# Shaping a minibinder against a transcriptional repressor

The target is a transcriptional repressor from Actinomycetota, or possibly one domain of it: MPRAVPSAAVDEIIDVLRAAGERITTAKRALVSELLGSTAHVTAEELIERVQKVHPDVNKSTIYRILHSLEAHGIVEHVHLGHSAAVYHLSGKTHHHLVCESCGRVQEVPEATLAAIARKLRHDFGFSANLRHFAISGHCETCG

The starting binder is a 64-residue miniprotein: MEEVIREIMEELMYIYDVMGGKMSEEEREEYIRDLLYEYRDEYSPEELEYMFEELKERLSKMIQ

Structure prediction before any mutation:
């Protein structure tokens, strides 16, 4: 169940887009509201369904365009979590994920843990890892 | 015209990626039509049909 989204939080993102020269449409505002109301990862299909429920005249291609634009402005990011479809999250929350291939459970990895991994890769292999946008697939404790 | 085709191709590849590398022939045609609709006042019906077939061909090559 999505959280109630304060109008001020939606307005803040809309103000960023407006300042960047974006035209603000009903579809764009609705999509931003659905993104802010999501407490976990959300697929484009889920966002399309939620927006179209209120605004059935909005094309899927329009929603993909808005998502593409939000990503270009650094507001959202997408990641593939060991499955075929990408999930979106707000960029101000850097999330690095462990994805269970069996049940699909997602676990966030603290920045400090990733820093330790990056240091070890650097020391052992001389490799400067880019750990900003990735998920690690495996099996959670329950799935083994 | 070529610039528009390239812009639409970029959007199609974004959609393809986000969908997880799966796009049925019906979905490809649907998205191409949707994206071309925004240019319906800039191009003749014959030009739009050319662009549709060109985008379909380029998309097919890119996702093979």

The site on the target includes a helical stretch carrying Lys60, Ser61, Tyr64, Arg65, Leu67, His68 and Glu71, with Asn59 just before it. Nearby are the strand residues His78 and Tyr88 and a loop bearing His80 and Ala86. The binder meets this surface with helices 1 and 2.

All structures and outcomes here come from computation, not from measurement. Each trial makes one or more swaps in the incumbent, the best design so far, and is judged against it.

## Trial 1: E11Q and Y14Q

On binder helix 1, Glu11 rests against the target's Arg65 and hydrogen-bonds to its backbone and to His68. Tyr14 lies against His68 and hydrogen-bonds to that residue's backbone, Glu71 and Tyr88.

The predicted affinity of the E11Q/Y14Q variant comes out far behind the incumbent's. No reliable pose emerges. Losing the tyrosine's ring and reach is a plausible cause, but the two swaps cannot be separated.

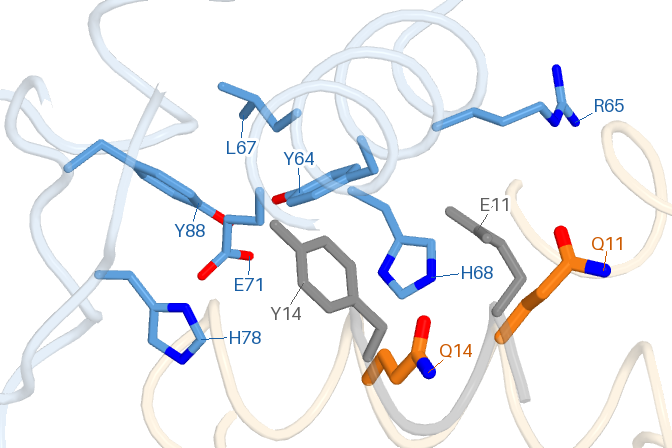
E11Q and Y14Q near the target's Arg65, His68, Glu71 and Tyr88, with old side chains in gray, new ones in orange and target residues in blue. These views use one predicted model apiece and draw its polar contacts as dashes; the description keeps to bonds found in a majority of the models.

## Trial 2: E38R

Glu38, on binder helix 2, forms a salt bridge with the target's Arg65. E38R reverses its charge.

The computed effect on binding is about nil, and the incumbent stays. Arg38 lies against Arg65 despite their like charges. Elsewhere, binder Tyr14 gains contact with Leu67, while Glu11 loses its backbone hydrogen bond. The salt bridge seems to contribute little, perhaps because water competes for it.

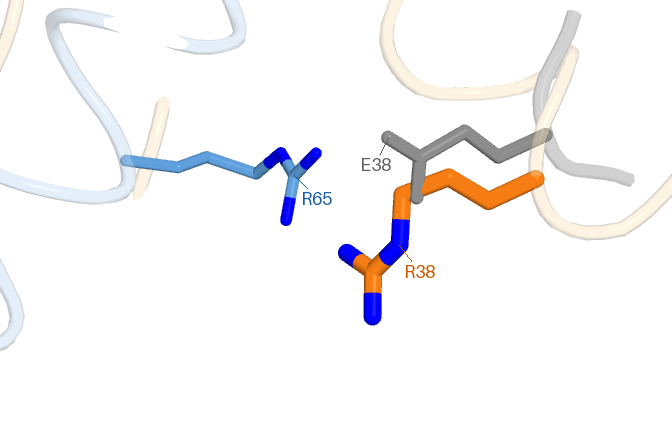
E38R beside the target's Arg65.

## Trial 3: E38H

Here the glutamate that pairs with the target's Arg65 becomes a mostly neutral histidine.

Following E38H, the modelled complex shows essentially unchanged binding, so Glu38 remains. His38 touches Arg65 and hydrogen-bonds to it, and binder Tyr14 and Glu11 change as in Trial 2. A neutral partner apparently serves as well as a charged one.

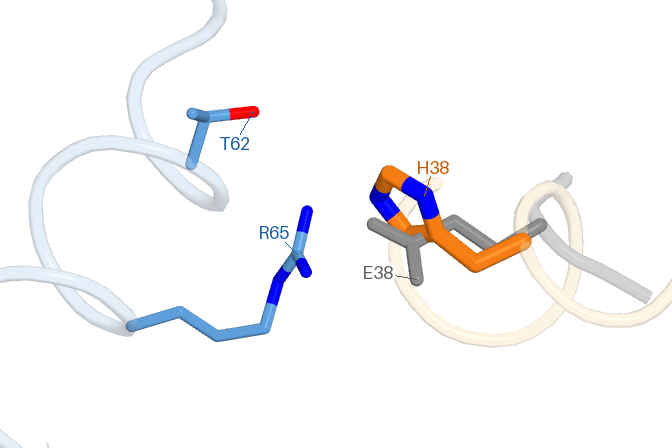
E38H with the target's Thr62 and Arg65.

## Trial 4: D34S

Binder Asp34, on helix 2, sits against the target's Ser61.

Given D34S, the model expects about the same binding, and the swap is not kept. Ser34 hydrogen-bonds to Asn59 and Ser61. Such bonds may only replace those the groups would make with water, leaving no net gain.

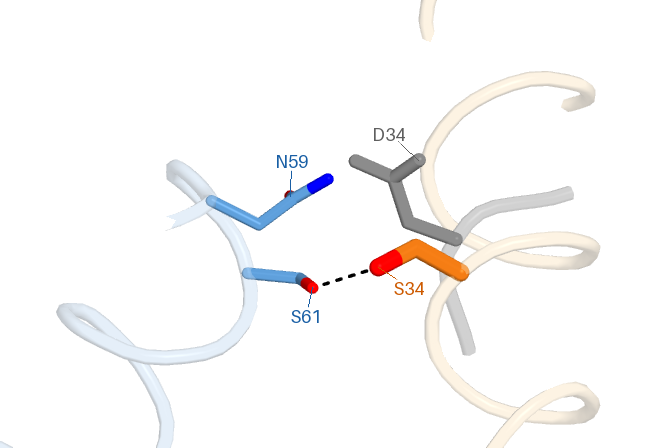
D34S near the target's Asn59 and Ser61.

## Trial 5: D17N and L35K

Asp17, on binder helix 1, hydrogen-bonds to the target's His78 and His80, and its backbone also bonds to His80. Leu35, on helix 2, contacts Ser61.

The sequence containing D17N and L35K is predicted to bind more loosely and is dropped. Its placement on the target is uncertain. Asparagine may be a poorer partner for the histidines, or lysine may be unwelcome near Arg65.

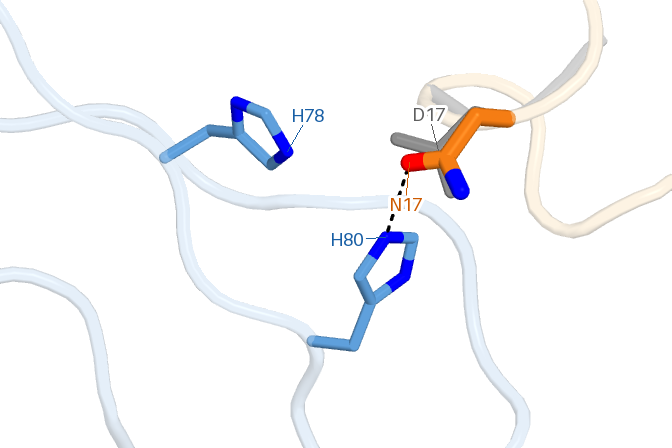
D17N with the target's His78 and His80.

## Trial 6: E11D and Y14L

These swaps shorten binder Glu11, which touches Arg65 and His68, and remove the ring and hydroxyl through which Tyr14 meets His68, Glu71 and Tyr88.

This pair tends to worsen predicted binding greatly, and the incumbent stands. Again there is no trustworthy pose. Both replacements of Tyr14 have gone badly, suggesting that it anchors the helix, although position 11 changed each time too.

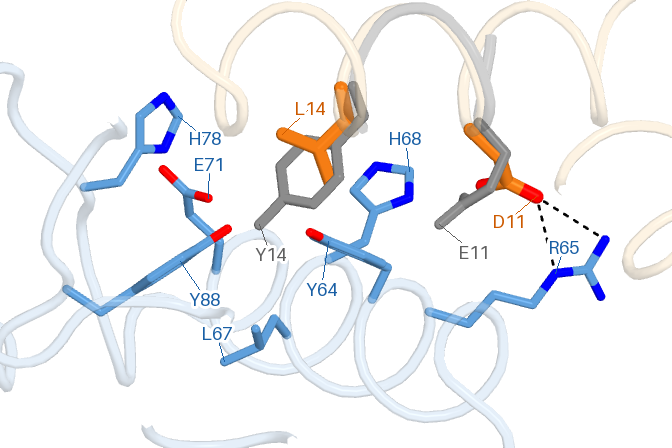
E11D and Y14L near the target's Arg65, His68, Glu71 and Tyr88.

## Trial 7: L35D

L35D puts a negative charge on binder helix 2, where Leu35 touches the target's Ser61.

The variant's predicted affinity comes out even with the incumbent's, so leucine stays. Asp35 trades the Ser61 contact for a salt bridge with Arg65. The two interactions appear to be of similar worth.

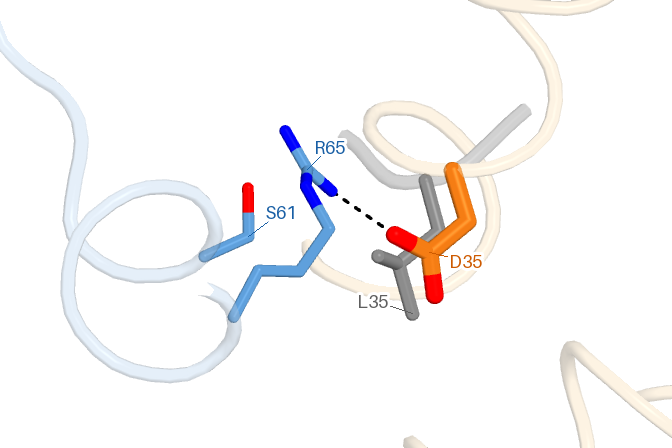
L35D with the target's Ser61 and Arg65.

## Trial 8: E11R

Binder Glu11, which lies along the target's Arg65 and hydrogen-bonds to its backbone and His68, is now swapped alone.

The computed effect of E11R on binding is unfavorable, and it is discarded. Arg11 loses those contacts and brings its positive charge close to Arg65. Repulsion and lost packing probably both matter. Position 38 tolerated the same reversal, so the cost of like charges evidently depends on location.

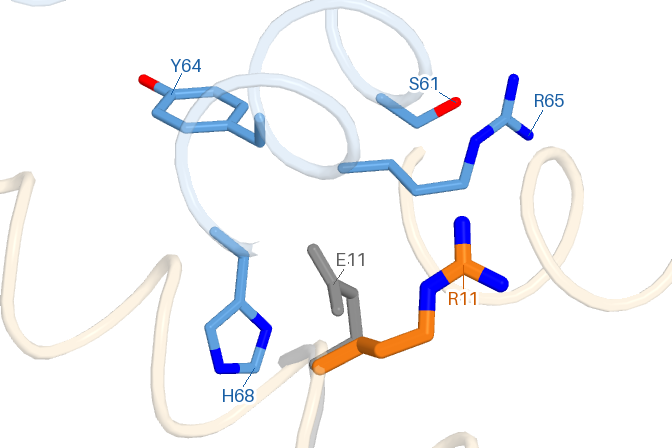
E11R among the target's Ser61, Tyr64, Arg65 and His68.

## Trial 9: G20E

Gly20, in the binder loop after helix 1, only grazes the target's His80, Ser84 and Ala85.

Following G20E, predicted binding is much as before, and glycine is retained. Glu20 leans on His80 and hydrogen-bonds to it, and binder Tyr14 picks up Tyr64 and Leu67. However, Asp17 loses its backbone bond to His80, so gains and losses may cancel.

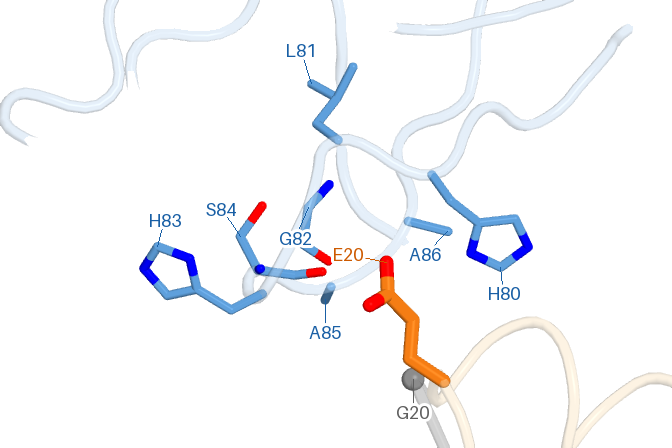
G20E beside the target's His80, Ser84 and Ala85.

## Trial 10: K22R

Lys22, in the same binder loop, has no lasting contact with the target.

Given K22R, the model expects unaltered binding, and the incumbent holds. Arg22 finds no steady partner either, which probably explains the indifference.

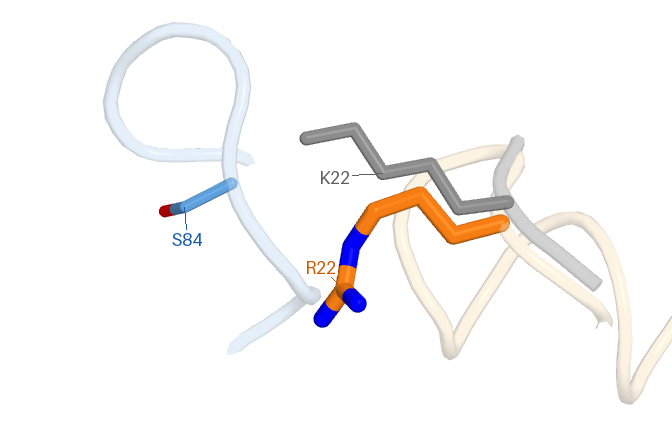
K22R with the target's Ser84.

## Trial 11: K22Q

K22Q removes the charge from binder Lys22, which lies clear of the interface.

This sequence is predicted to bind about as tightly as the incumbent and is not adopted. Gln22 also stays off the target, so charge here seems unimportant.

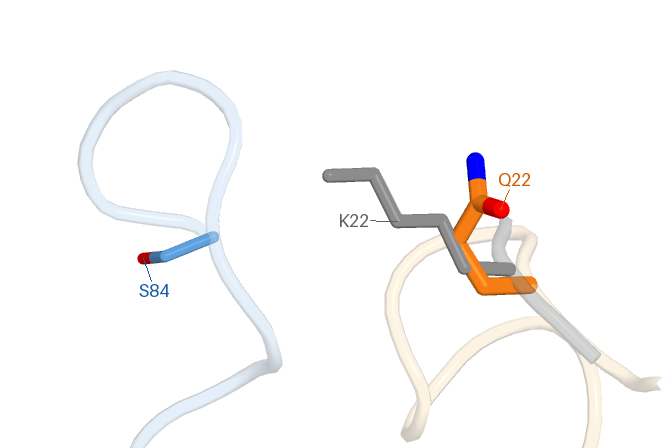
K22Q with the target's Ser84.

## Trial 12: K22T and E38K

One swap shortens the binder's unengaged Lys22. The other reverses the charge of Glu38, the salt-bridge partner of the target's Arg65.

Together they tend to leave modelled binding alone, and neither is kept. Thr22 makes no regular contact, while Lys38 sits near the like-charged Arg65. This agrees with the tolerance already seen at both positions.

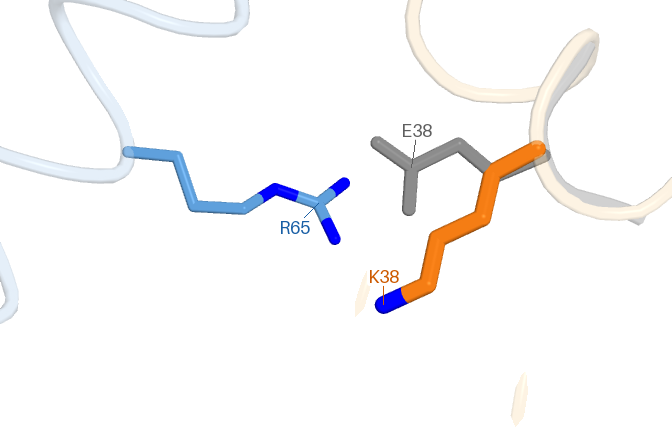
E38K beside the target's Arg65.

## Trial 13: E11L

E11L puts a hydrophobic side chain in place of binder Glu11, which hydrogen-bonds to the target's His68 and the backbone of Arg65.

The variant's predicted affinity comes out ahead, and it becomes the incumbent. Leu11 gives up the hydrogen bonds and nestles against Arg65 and His68. Binder Glu10 now touches His68, and Tyr14 reaches Leu67.

An arginine's carbon chain and a histidine's ring face both offer surface for nonpolar packing. Leucine probably covers them without the cost of stripping water from a charged group.

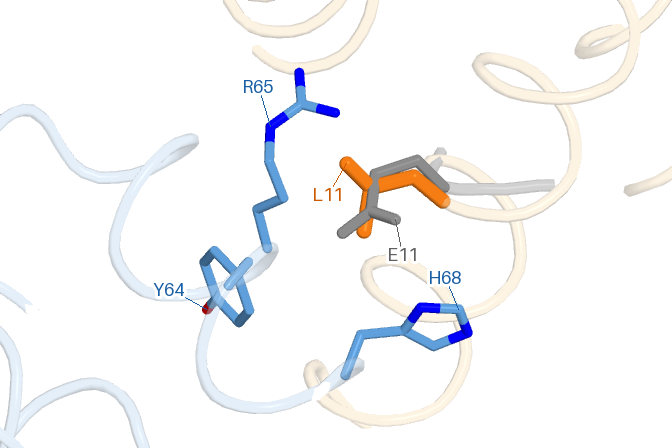
E11L with the target's Tyr64, Arg65 and His68.

## Trial 14: S24T and L36V

Binder Ser24 lies in the loop and Leu36 on helix 2. Neither has a persistent contact with the target.

The computed effect of the pair on binding is favorable, and both swaps join E11L in the incumbent. Thr24 and Val36 also stay off the target, though binder Tyr14 now presses against Glu71. The contacts do not really explain the gain; either swap might subtly adjust how the helices sit.

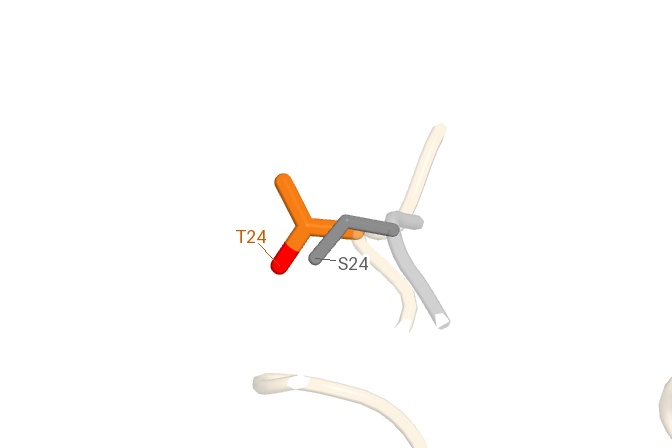
S24T, with no target residue near enough to be drawn.

## Trial 15: L11Y and D17H

Binder Leu11 packs against the target's Arg65 and His68, while Asp17 hydrogen-bonds to His78 and His80. Both receive larger, aromatic side chains.

Following these swaps, the complex shows severely impaired predicted binding, and both are dropped. Tyr11 keeps leucine's partners, but His17 loses the hydrogen bonds and merely brushes His80. Binder Tyr14 trades packing against Glu71 for Tyr64, and new contacts from Val18 to Ala86 and Asp34 to Ser61 do not compensate. The lost aspartate is the likelier cause, although tyrosine's bulk may contribute.

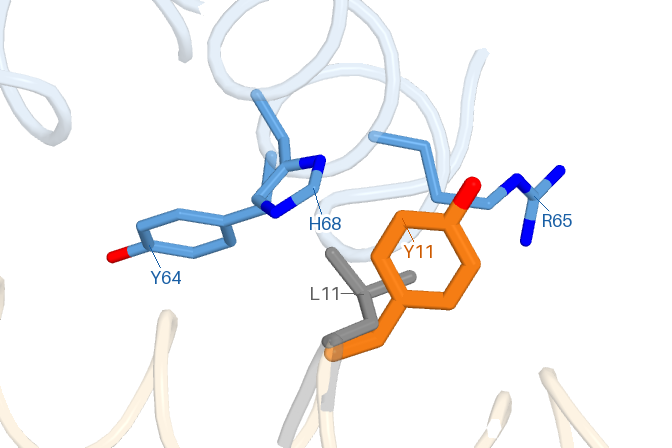
L11Y with the target's Tyr64, Arg65 and His68.

## Trial 16: E10K and D17R

Two acids on binder helix 1 become basic: Glu10, which touches the target's His68, and Asp17, the partner of His78 and His80.

Given E10K and D17R, the model expects diminished binding, so the incumbent remains. Lys10 loses His68 and Arg17 keeps only the backbone bond to His80, while binder Val18 gains contact with Ala86. Every replacement of Asp17 has accompanied a decline, suggesting that the histidines prefer a short carboxylate, but none was tested alone.

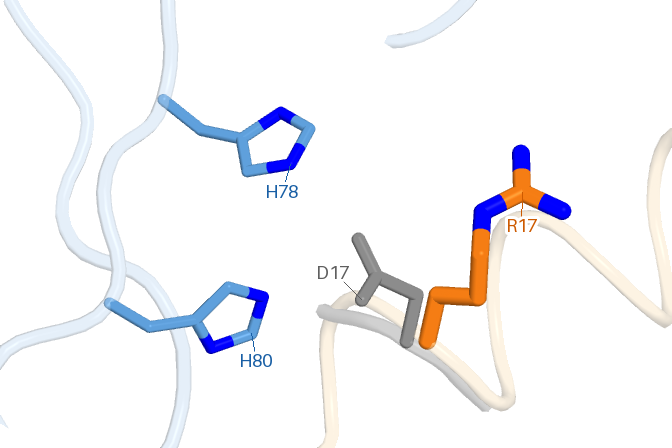
D17R with the target's His78 and His80.

## Trial 17: Y31H and D34N

On binder helix 2, Tyr31 lies across the target's Lys60, Ser61 and Tyr64. Asp34, in the current incumbent, only skims Asn59 and Ser61.

The sequence containing Y31H and D34N is predicted to bind more tightly and takes over as incumbent. His31 keeps tyrosine's packing partners and adds a hydrogen bond to Ser61. Asn34 settles against Asn59 and Ser61 and also bonds to the serine.

Hydrogen bonds alone brought no gain with D34S, so combining them with close packing may be what helps. The credit belongs to the pair.

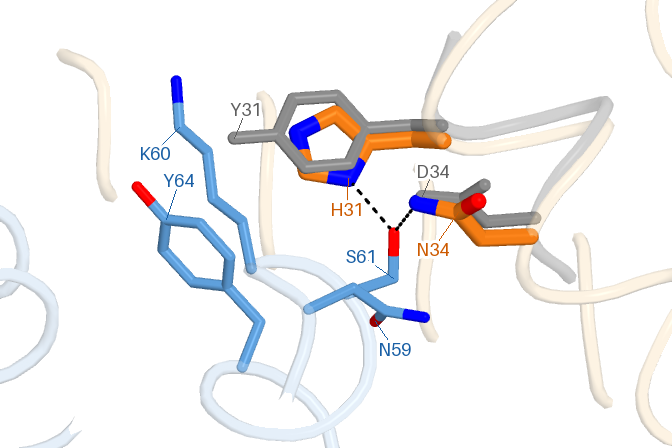
Y31H and D34N with the target's Asn59, Lys60, Ser61 and Tyr64.

## Trial 18: E7S and L35I

Glu7, on binder helix 1, has only a glancing contact with the target's Arg65. Leu35 rests on Ser61.

These swaps tend to worsen predicted binding sharply and are rejected. Ser7 has no steady contact, and Ile35 still touches Ser61, but binder Asn34 no longer packs there. Such small changes hardly explain so large a drop. Isoleucine's branching near the backbone may disturb helix 2, or Glu7 may provide useful longer-range attraction.

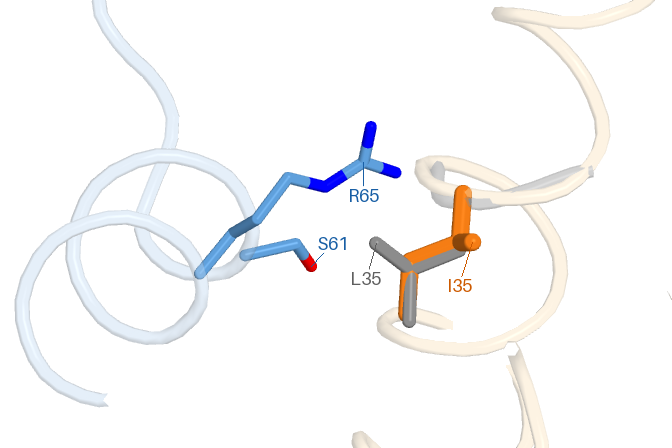
L35I with the target's Ser61 and Arg65.

## Trial 19: I15M and E38Q

Ile15, on binder helix 1, packs against the target's Tyr64, and Glu38 pairs with Arg65.

The predicted affinity of the I15M/E38Q variant comes out far behind, leaving the incumbent in place. Met15 still meets Tyr64, and Gln38 hydrogen-bonds to Thr62 and Arg65. Binder Met19 gains Tyr64 and Val18 exchanges packing against Tyr88 for Ala86. At the target's Ser61, His31 loses its packing and Asn34 its hydrogen bond.

Position 38 tolerated other swaps in the starting design, so suspicion falls on the longer methionine displacing its neighbors, though no variant isolates it.

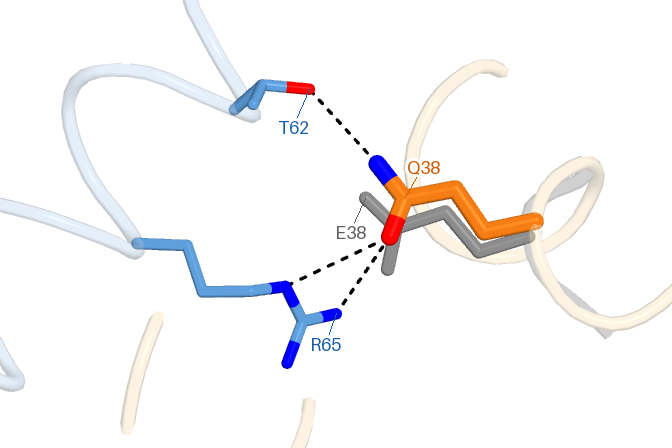
E38Q with the target's Thr62 and Arg65.

## The resulting design

The best design carries E11L, S24T, L36V, Y31H and D34N. It has a confidently modelled interface and is predicted to bind far better than the starting binder.

Its sequence is: MEEVIREIMELLMYIYDVMGGKMTEEEREEHIRNLVYEYRDEYSPEELEYMFEELKERLSKMIQ

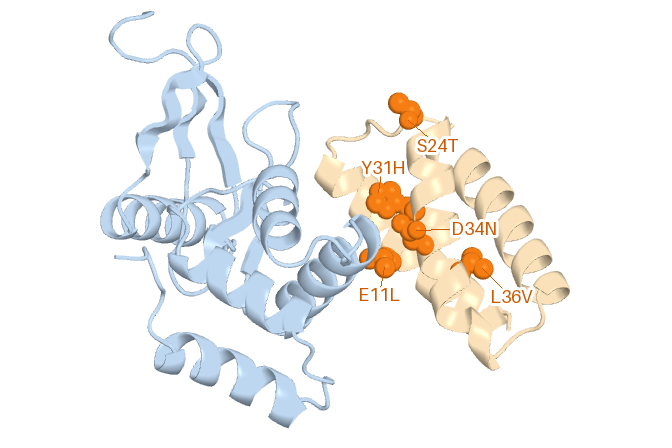
The whole final complex, with the target in pale blue, the binder in pale orange and side chains that differ from the start as orange spheres.

## What this target wants

On binder helix 1, the predictions favor a medium-sized hydrophobe, leucine, at position 11 against the target's Arg65 and His68. They support keeping Tyr14, whose ring and hydroxyl engage Leu67, His68, Glu71 and Tyr88, and a short acid at 17 for His78 and His80. Binder Ile15 and Val18 supply compact nonpolar cover for Tyr64, with Val18 also touching His78 and Tyr88 and making a backbone hydrogen bond to Ala86.

On helix 2, they favor the pairing of His31 and Asn34, polar side chains that both pack against and hydrogen-bond to the target's Ser61. Thr24 and Val36 are favored together for unclear reasons. Binder positions 22 and 38 appear permissive, at least in the starting design.

The clearest thing to avoid is arginine at binder position 11. The predictions also discourage replacing Tyr14 or Asp17, and they warrant caution with Glu7, Glu10, Ile15 and lysine or isoleucine at 35, though all of this evidence comes from paired swaps. Overall, they favor close fit around the target's Ser61, Arg65 and His68 over simply adding salt bridges or hydrogen bonds.